# Mutating a nanobody against a bacterial DUF7678 domain-containing protein

Target, a bacterial DUF7678 domain-containing protein: MPEHTITTDCVWRNWLGGTVDSLPFAAKICDINSPDGIDNGRVLKLFLYTEDGEQELAAYERGWSIYPTGKQEASMDALIAYCATLPPADDWHIQAGGENPTLC

Starting nanobody, numbered sequentially along its chain: QVQLVETGGGLVQPGGSLRLSCTASGFIIRNARMNWVRQAPGKGLEWLSGIIAVFEKTYYADSVKGRFTISRDNAKNTLYLQMNSLQPDDTAVYFCAKTRGRWNGNPGDLGGMDYWGQGTQVTVSS

Here is the predicted structure of the unmutated complex.
Amino acid sequence: MPEHTITTDCVWRNWLGGTVDSLPFAAKICDINSPDGIDNGRVLKLFLYTEDGEQELAAYERGWSIYPTGKQEASMDALIAYCATLPPADDWHIQAGGENPTLC
Amino acid sequence: QVQLVETGGGLVQPGGSLRLSCTASGFIIRNARMNWVRQAPGKGLEWLSGIIAVFEKTYYADSVKGRFTISRDNAKNTLYLQMNSLQPDDTAVYFCAKTRGRWNGNPGDLGGMDYWGQGTQVTVSS
Repeated sequence: MPEHTITTDCVWRNWLGGTVDSLPFAAKICDINSPDGIDNGRVLKLFLYTEDGEQELAAYERGWSIYPTGKQEASMDALIAYCATLPPADDWHIQAGGENPTLC
Repeated sequence: QVQLVETGGGLVQPGGSLRLSCTASGFIIRNARMNWVRQAPGKGLEWLSGIIAVFEKTYYADSVKGRFTISRDNAKNTLYLQMNSLQPDDTAVYFCAKTRGRWNGNPGDLGGMDYWGQGTQVTVSS
């Protein structure tokens, strides 16, 4: 039963930053599904990095320019699914009773 | 090896405009916090502007706000500074610099900048 660990440490406008399975990510998320998003979904842009943050493992911006493989693809898929569960961006910093992720 | 190379400096008349470029190698600029800093003759370093590149989140010193615009082109791995309404007191060597980390820390912290270019001279004179 594979499990994935997602943390968030940055919220700015409709951007979310953090880690998925220790891999840093940045994702731009639309409030609703979009034909420009990954699989016509809510994730408009997605960048996934090596643990040290120095190389891109995934890059989506109006199409894939870097697509991950192996375990990294599974981490990315979990992140995309997680992003789809989020409320509209205006509510991110209110959702946990007023608690906010660290602003970037 | 991390390298930053500034270009685009030169001589410009008061009121003129100039666009500086900073080409990065050895790291991906989209992953970085990048800055422009200047040093006027006989003066210390002055932070001008910064960007958290992935978000395009920008910061400006009050002295340049409204006149200078920081930007970047991730495909060219290049940072830019558009400078408008230049005056003689903008005369300086202009540096680009990379801040340690991706999006944490205070903007304008000179001590957090771990890689610097060699600088490009901007001279504003009639």

None of these binders has been made or tested; all structures and binding effects are predictions.

## Val31, Asp54 and Ile102

With valine in place of Asn31, aspartate in place of Val54 and isoleucine in place of Arg102, does the nanobody still hold onto the target as well? No, its predicted hold is far weaker, so the starting design remains the running best.

Originally, Asn31 hydrogen-bonds to target Tyr49, Val54 rests against target Trp15, Ala26 and Phe47, and Arg102 meets target Pro24. The variant cannot be placed reliably, but a charge on Val54's nonpolar patch is a plausible liability.

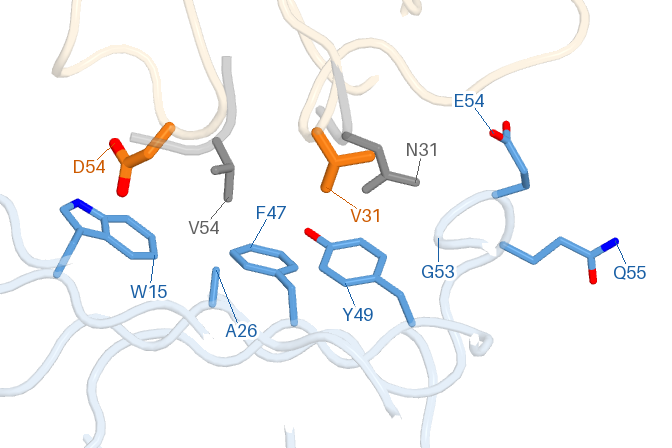
Asp54 and Val31 on the earlier pose near target Trp15, Phe47 and Tyr49, with old side chains gray, new ones orange and target residues blue. In every panel, a dashed line is a polar contact in that particular model; the text goes by what most predictions agree on, which may be fewer bonds.

## Ile57

Is isoleucine in place of Lys57 an improvement over the running best? No, it is a large predicted step backward.

Lys57 lies against target Trp12 and Cys104 and hydrogen-bonds to the latter's backbone. The new pose is uncertain, but an isoleucine side chain cannot donate such a bond.

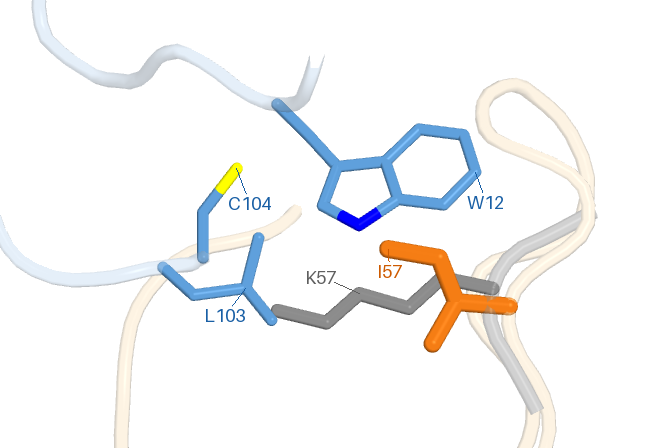
Isoleucine in place of Lys57, beside target Trp12 and Cys104.

## His103

Does the variant with histidine in place of Trp103 lose affinity? Yes, predicted affinity falls sharply.

In CDR3, Trp103 hydrogen-bonds to target Asp9 and covers target Cys10 and Gly17. Histidine's smaller ring may cover too little, though no dependable pose confirms this.

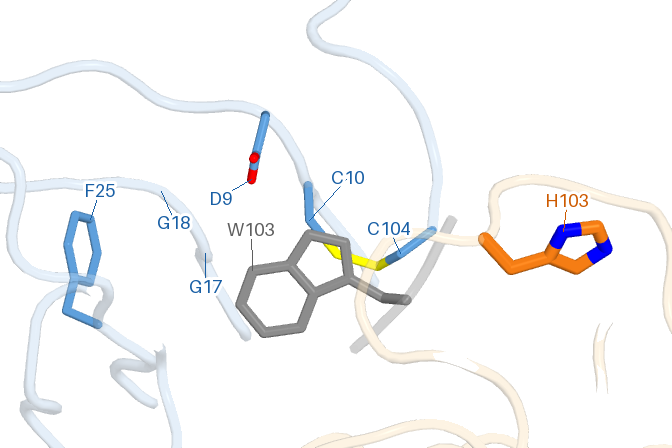
His103 overlaid on the earlier pose, near target Asp9, Cys10 and Gly17.

## Ala52, Tyr54 and Arg56

Do alanine in place of Ile52, tyrosine in place of Val54 and arginine in place of binder Glu56 improve complementarity? No, predicted binding worsens greatly.

Ile52 contacts target Cys104, while binder Glu56 only grazes target Trp12. Alanine may remove packing and tyrosine may crowd valine's site, but the resulting geometry is unresolved.

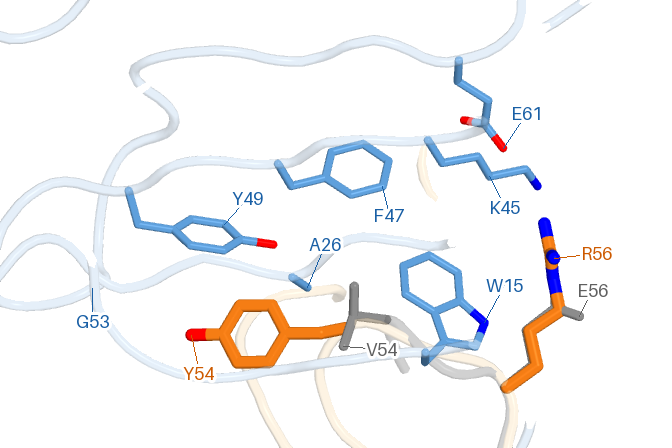
Tyr54 and Arg56 on the earlier pose, with target Trp15, Ala26 and Phe47.

## Leu54, Asn55 and Thr102

How does the variant with leucine in place of Val54, asparagine in place of Phe55 and threonine in place of Arg102 bind? It is predicted to bind far more weakly than the running best.

Phe55 nestles among target Cys10, Trp12, Trp15 and Cys104. Polar asparagine probably suits them poorly, although three mutations and an uncertain pose leave the cause open.

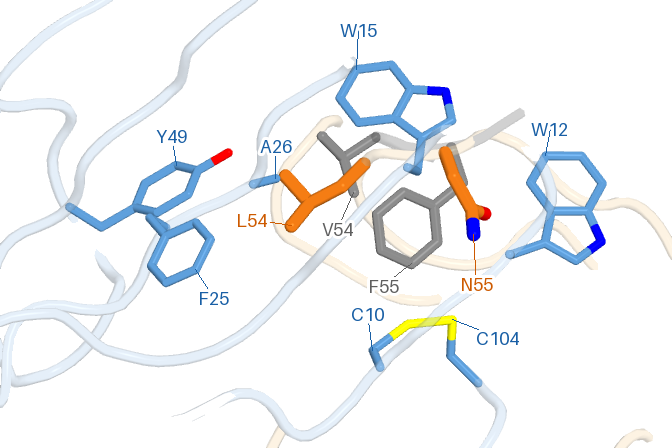
Leu54 and Asn55 on the earlier pose, near target Trp12, Trp15 and Ala26.

## Asn28, Ile57 and Phe102

With asparagine in place of Ile28, isoleucine in place of Lys57 and phenylalanine in place of Arg102, does the nanobody hold on as well? No, it is expected to hold on less well.

Ile28 only brushes target Glu56, so losing Lys57's hydrogen bond seems a likelier cost. Without a trustworthy pose, contacts cannot explain why this setback is milder than with Ile57 alone.

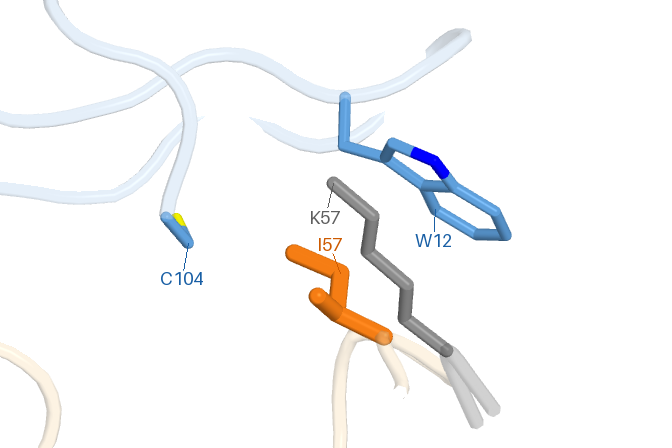
Isoleucine in place of Lys57, with target Trp12 and Cys104.

## Leu30, Tyr55 and Asp56

Is the variant with leucine in place of Arg30, tyrosine in place of Phe55 and aspartate in place of binder Glu56 an improvement? No, computed binding is far worse.

Arg30 leans on target Phe47 and forms a salt bridge with target Glu56. Leucine lacks that charge, and tyrosine adds a hydroxyl in nonpolar surroundings. Either could hurt, but the new contacts are unknown.

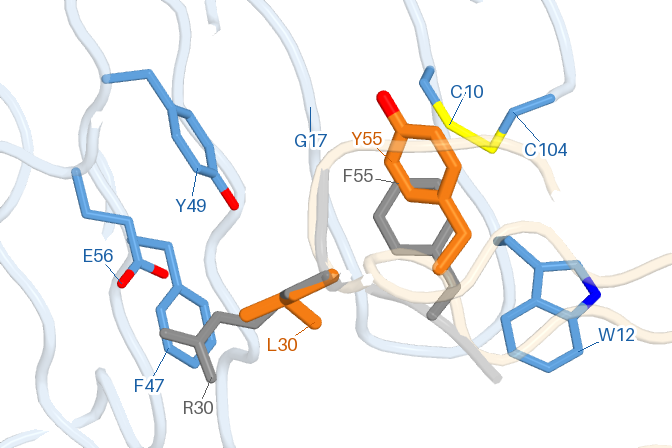
Tyr55 and Leu30 on the earlier pose, near target Trp12, Phe47 and Glu56.

## Pro57

Does proline in place of Lys57 cost affinity? Yes, the predicted loss is large.

Like isoleucine, proline lacks lysine's reach and its amine for bonding to target Cys104. It may also distort CDR2, though no reliable pose emerges.

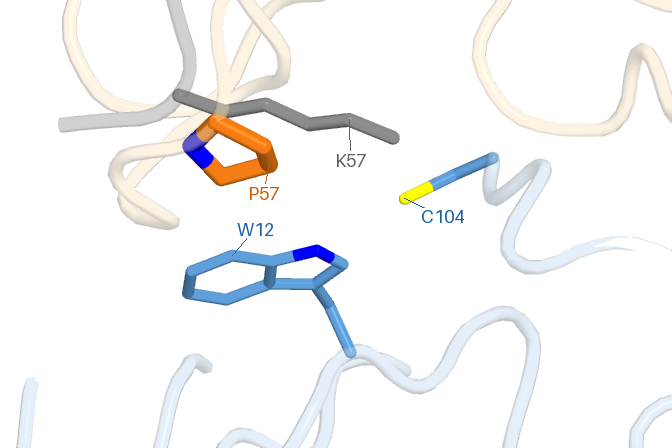
Proline in place of Lys57, beside target Trp12 and Cys104.

## Tyr30, Arg59 and Tyr103

Do tyrosine in place of Arg30, arginine in place of Tyr59 and tyrosine in place of Trp103 improve complementarity? No, modelled binding worsens.

Tyr59 only skims target Cys104. Giving up Arg30's salt bridge and Trp103's broad ring may matter more, although the variant's placement is unclear.

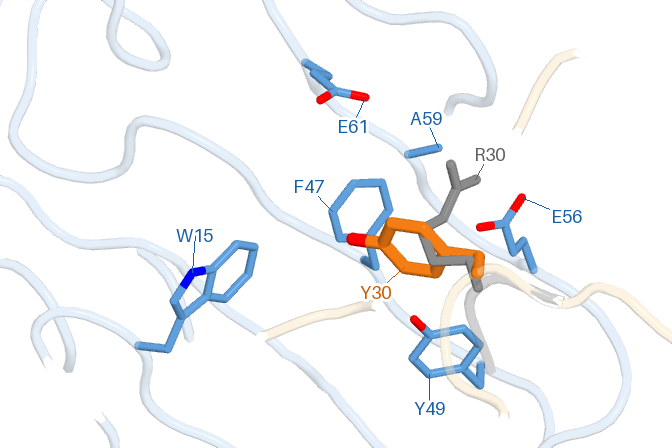
Tyr30 overlaid on the earlier pose, near target Phe47, Glu56 and Glu61.

## Leu55

How does leucine in place of Phe55 compare with the running best? The variant is predicted to bind much more weakly.

Leucine is still nonpolar, yet yields no convincing pose. Hydrophobicity alone apparently does not satisfy the site around target Trp12 and Trp15.

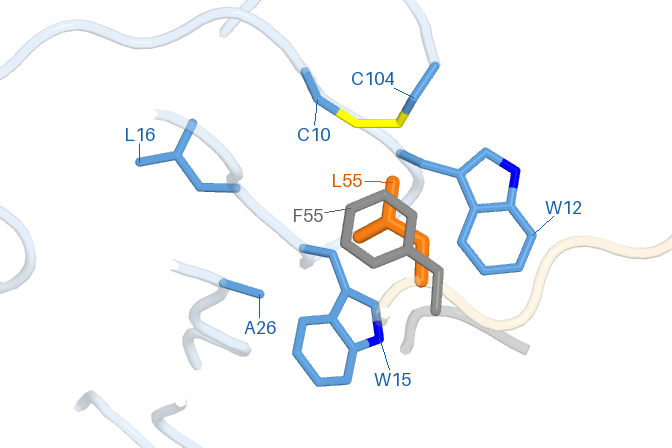
Leu55 on the earlier pose, among target Cys10, Trp12 and Trp15.

## Asp31, Leu55 and Arg57

With aspartate in place of Asn31, leucine in place of Phe55 and arginine in place of Lys57, does the nanobody keep its hold? No, the predicted hold is far weaker.

Leu55 is already costly alone, and the pose is again uncertain. This says little about aspartate beside target Tyr49 or arginine beside target Cys104.

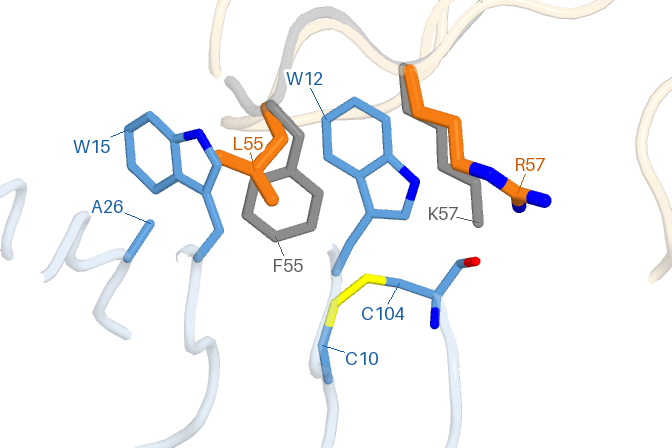
Leu55 and Arg57 on the earlier pose, near target Trp12, Trp15 and Cys104.

## Ile55, Asp56 and Lys104

Is the variant with isoleucine in place of Phe55, aspartate in place of binder Glu56 and lysine in place of Asn104 an improvement? Yes, predicted binding improves, and all three mutations carry forward as the running best.

Ile55 keeps contact with target Trp12 and Trp15 but leaves Cys10 and Cys104. Binder position 56 still only grazes target Trp12, and binder position 104 has no steady partner before or after.

Elsewhere, binder Lys98 gains a salt bridge to target Glu54. Binder Trp103 trades its hydrogen bond to target Asp9 for one to target Phe25's backbone and settles against target Gly18, while binder Val54 leaves target Trp15. The benefit may come from this reseating, but this variant alone cannot credit any one mutation.

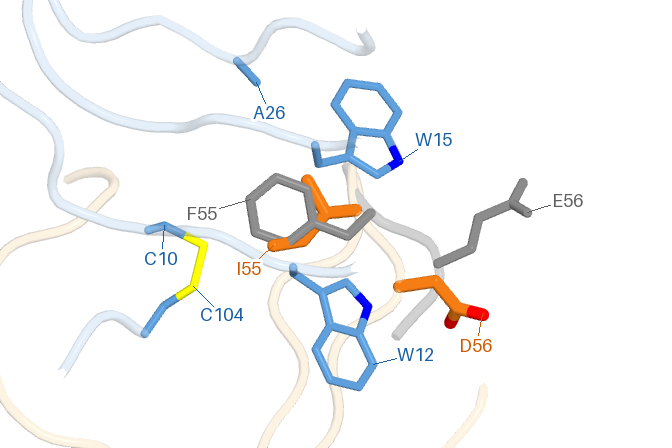
Ile55 and Asp56 in the binder, with target Cys10, Trp12 and Trp15.

## Leu31

Does leucine in place of Asn31 cost affinity? Yes, predicted affinity drops steeply.

Asn31 hydrogen-bonds to target Tyr49 and now also touches target Glu56. Leucine's side chain cannot form that bond, a plausible cause despite the unresolved pose.

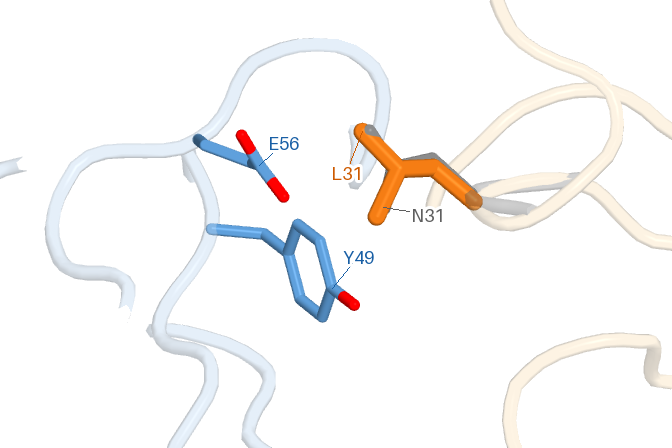
Leu31 overlaid on the earlier pose, beside target Tyr49 and Glu56.

## Phe55

Does phenylalanine in place of Ile55 improve complementarity? No, predicted binding worsens, so Ile55 stays.

The ring regains target Cys10 and Cys104, and the starting contacts of binder Ile52, Val54 and Trp103 return. However, Lys98 loses its salt bridge, and Trp103 loses its packing against target Gly18 and its bond to target Phe25. Because Asp56 and Lys104 remain, this isolates position 55: isoleucine touches less of the target itself but appears to let CDR3 sit better.

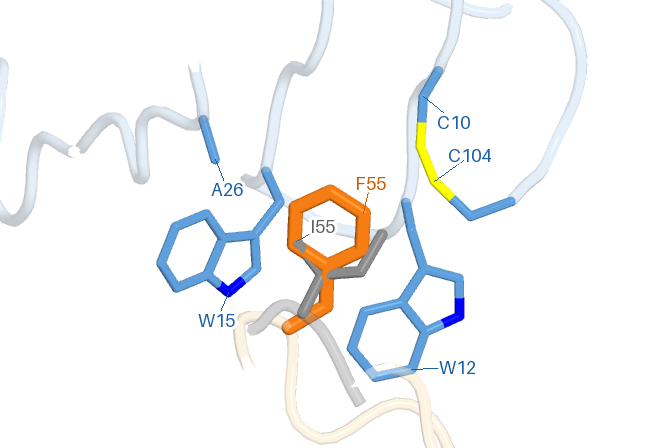
Phenylalanine in place of Ile55, among target Cys10, Trp12, Trp15 and Cys104.

## Ser102

How does the variant with serine in place of Arg102 bind? It is predicted to bind far more weakly than the running best.

Arg102 now stretches along target Pro24 and Tyr49 and hydrogen-bonds to target Gly53's backbone. Serine is probably too short to reach them, though its placement is uncertain.

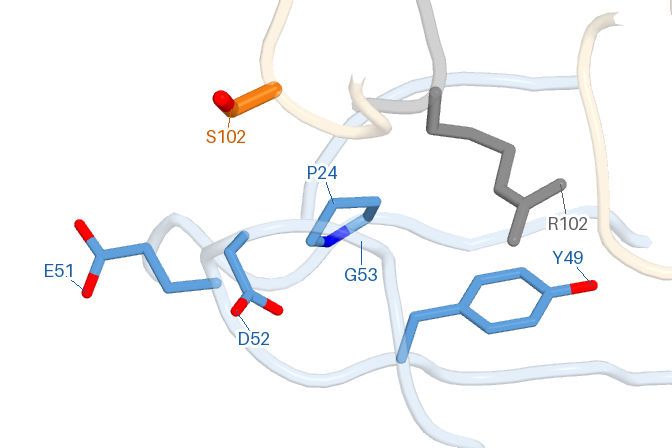
Ser102 on the earlier pose, near target Pro24, Tyr49 and Gly53.

## Leu102

With leucine in place of Arg102, does the nanobody still hold on as well? Yes, it is predicted to hold on even better, and Leu102 joins the running best.

Leucine keeps contact with target Tyr49 while giving up Pro24 and Gly53, and binder Arg30 gains a salt bridge to target Glu61. Set beside serine's result, this suggests that nonpolar packing against Tyr49 matters more here than charge or hydrogen bonding.

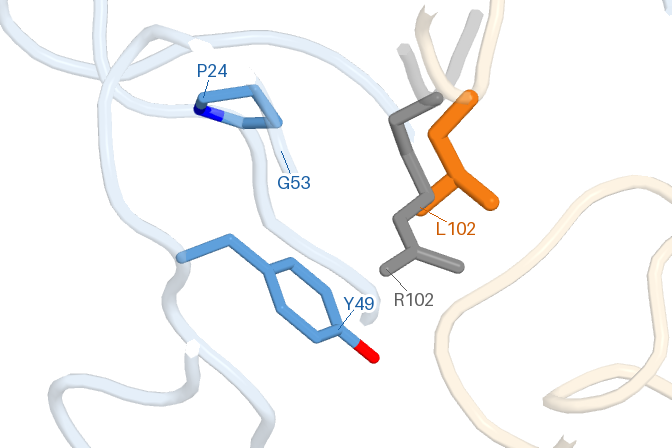
Leucine in place of Arg102, with target Pro24, Tyr49 and Gly53.

## Leu30, Ile54 and Phe103

Is the variant with leucine in place of Arg30, isoleucine in place of Val54 and phenylalanine in place of Trp103 an improvement? No, it is a large predicted step backward.

Leu30 loses target Phe47 and the salt bridges to target Glu56 and Glu61. Ile54 keeps target Phe47 but loses Ala26. Phe103 still covers target Cys10, Gly17 and Ala26 and reaches Cys104, but lacks tryptophan's bonds to the backbone of target Gly18 and Phe25. These losses together probably outweigh a new contact between binder Lys104 and target Asp9.

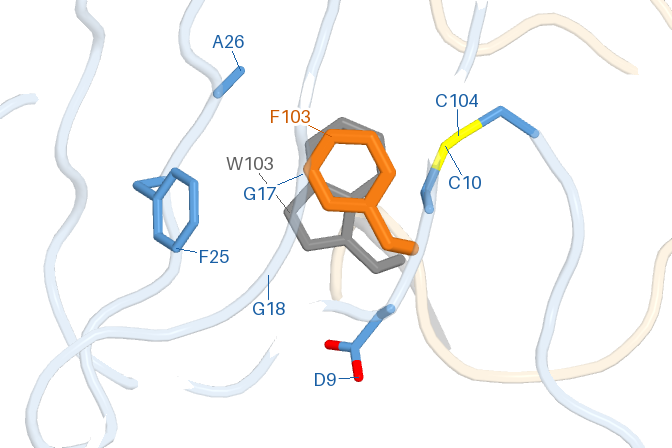
Phenylalanine in place of Trp103, near target Cys10, Gly17, Gly18 and Phe25.

## Ile55, Asp56, Leu102 and Lys104 together

The overall best design carries these four mutations and is predicted to bind far better than the start, with a confidently modelled interface.

Final sequence: QVQLVETGGGLVQPGGSLRLSCTASGFIIRNARMNWVRQAPGKGLEWLSGIIAVIDKTYYADSVKGRFTISRDNAKNTLYLQMNSLQPDDTAVYFCAKTRGLWKGNPGDLGGMDYWGQGTQVTVSS

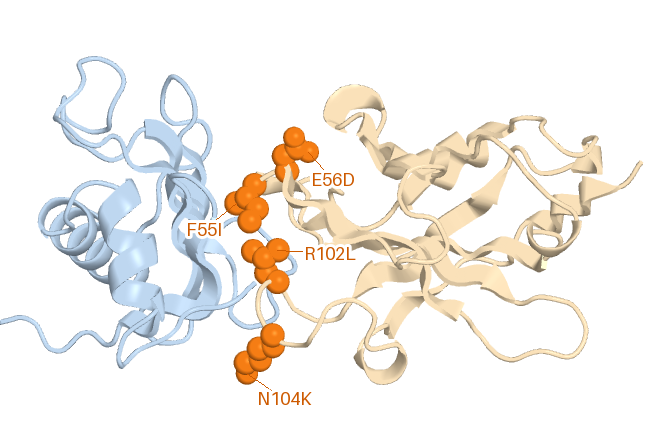
The whole final complex, with the target pale blue, the binder pale orange and side chains that differ from the start as orange spheres.

## What does this target want from a binder?

In CDR1, the predictions favor positively charged Arg30 facing target Glu56 and Glu61, and polar Asn31 bonding to target Tyr49. In CDR2, they favor compact, nonpolar Val54 against target Ala26 and Phe47, beta-branched Ile55 against target Trp12 and Trp15, and Lys57 and Tyr59 bonding to target Cys104's backbone. In CDR3, they favor Lys98 pairing with target Glu54, nonpolar Leu102 on target Tyr49, and Trp103 lying across target Gly17 and Gly18 while bonding to the target's backbone.

The predictions argue against leucine at binder position 31, leucine or phenylalanine at 55, isoleucine or proline at 57, serine at 102 and histidine at 103. The case for keeping Arg30 and Val54 is less direct, since they change only alongside other residues, and the separate contributions of Asp56 and Lys104 remain unknown.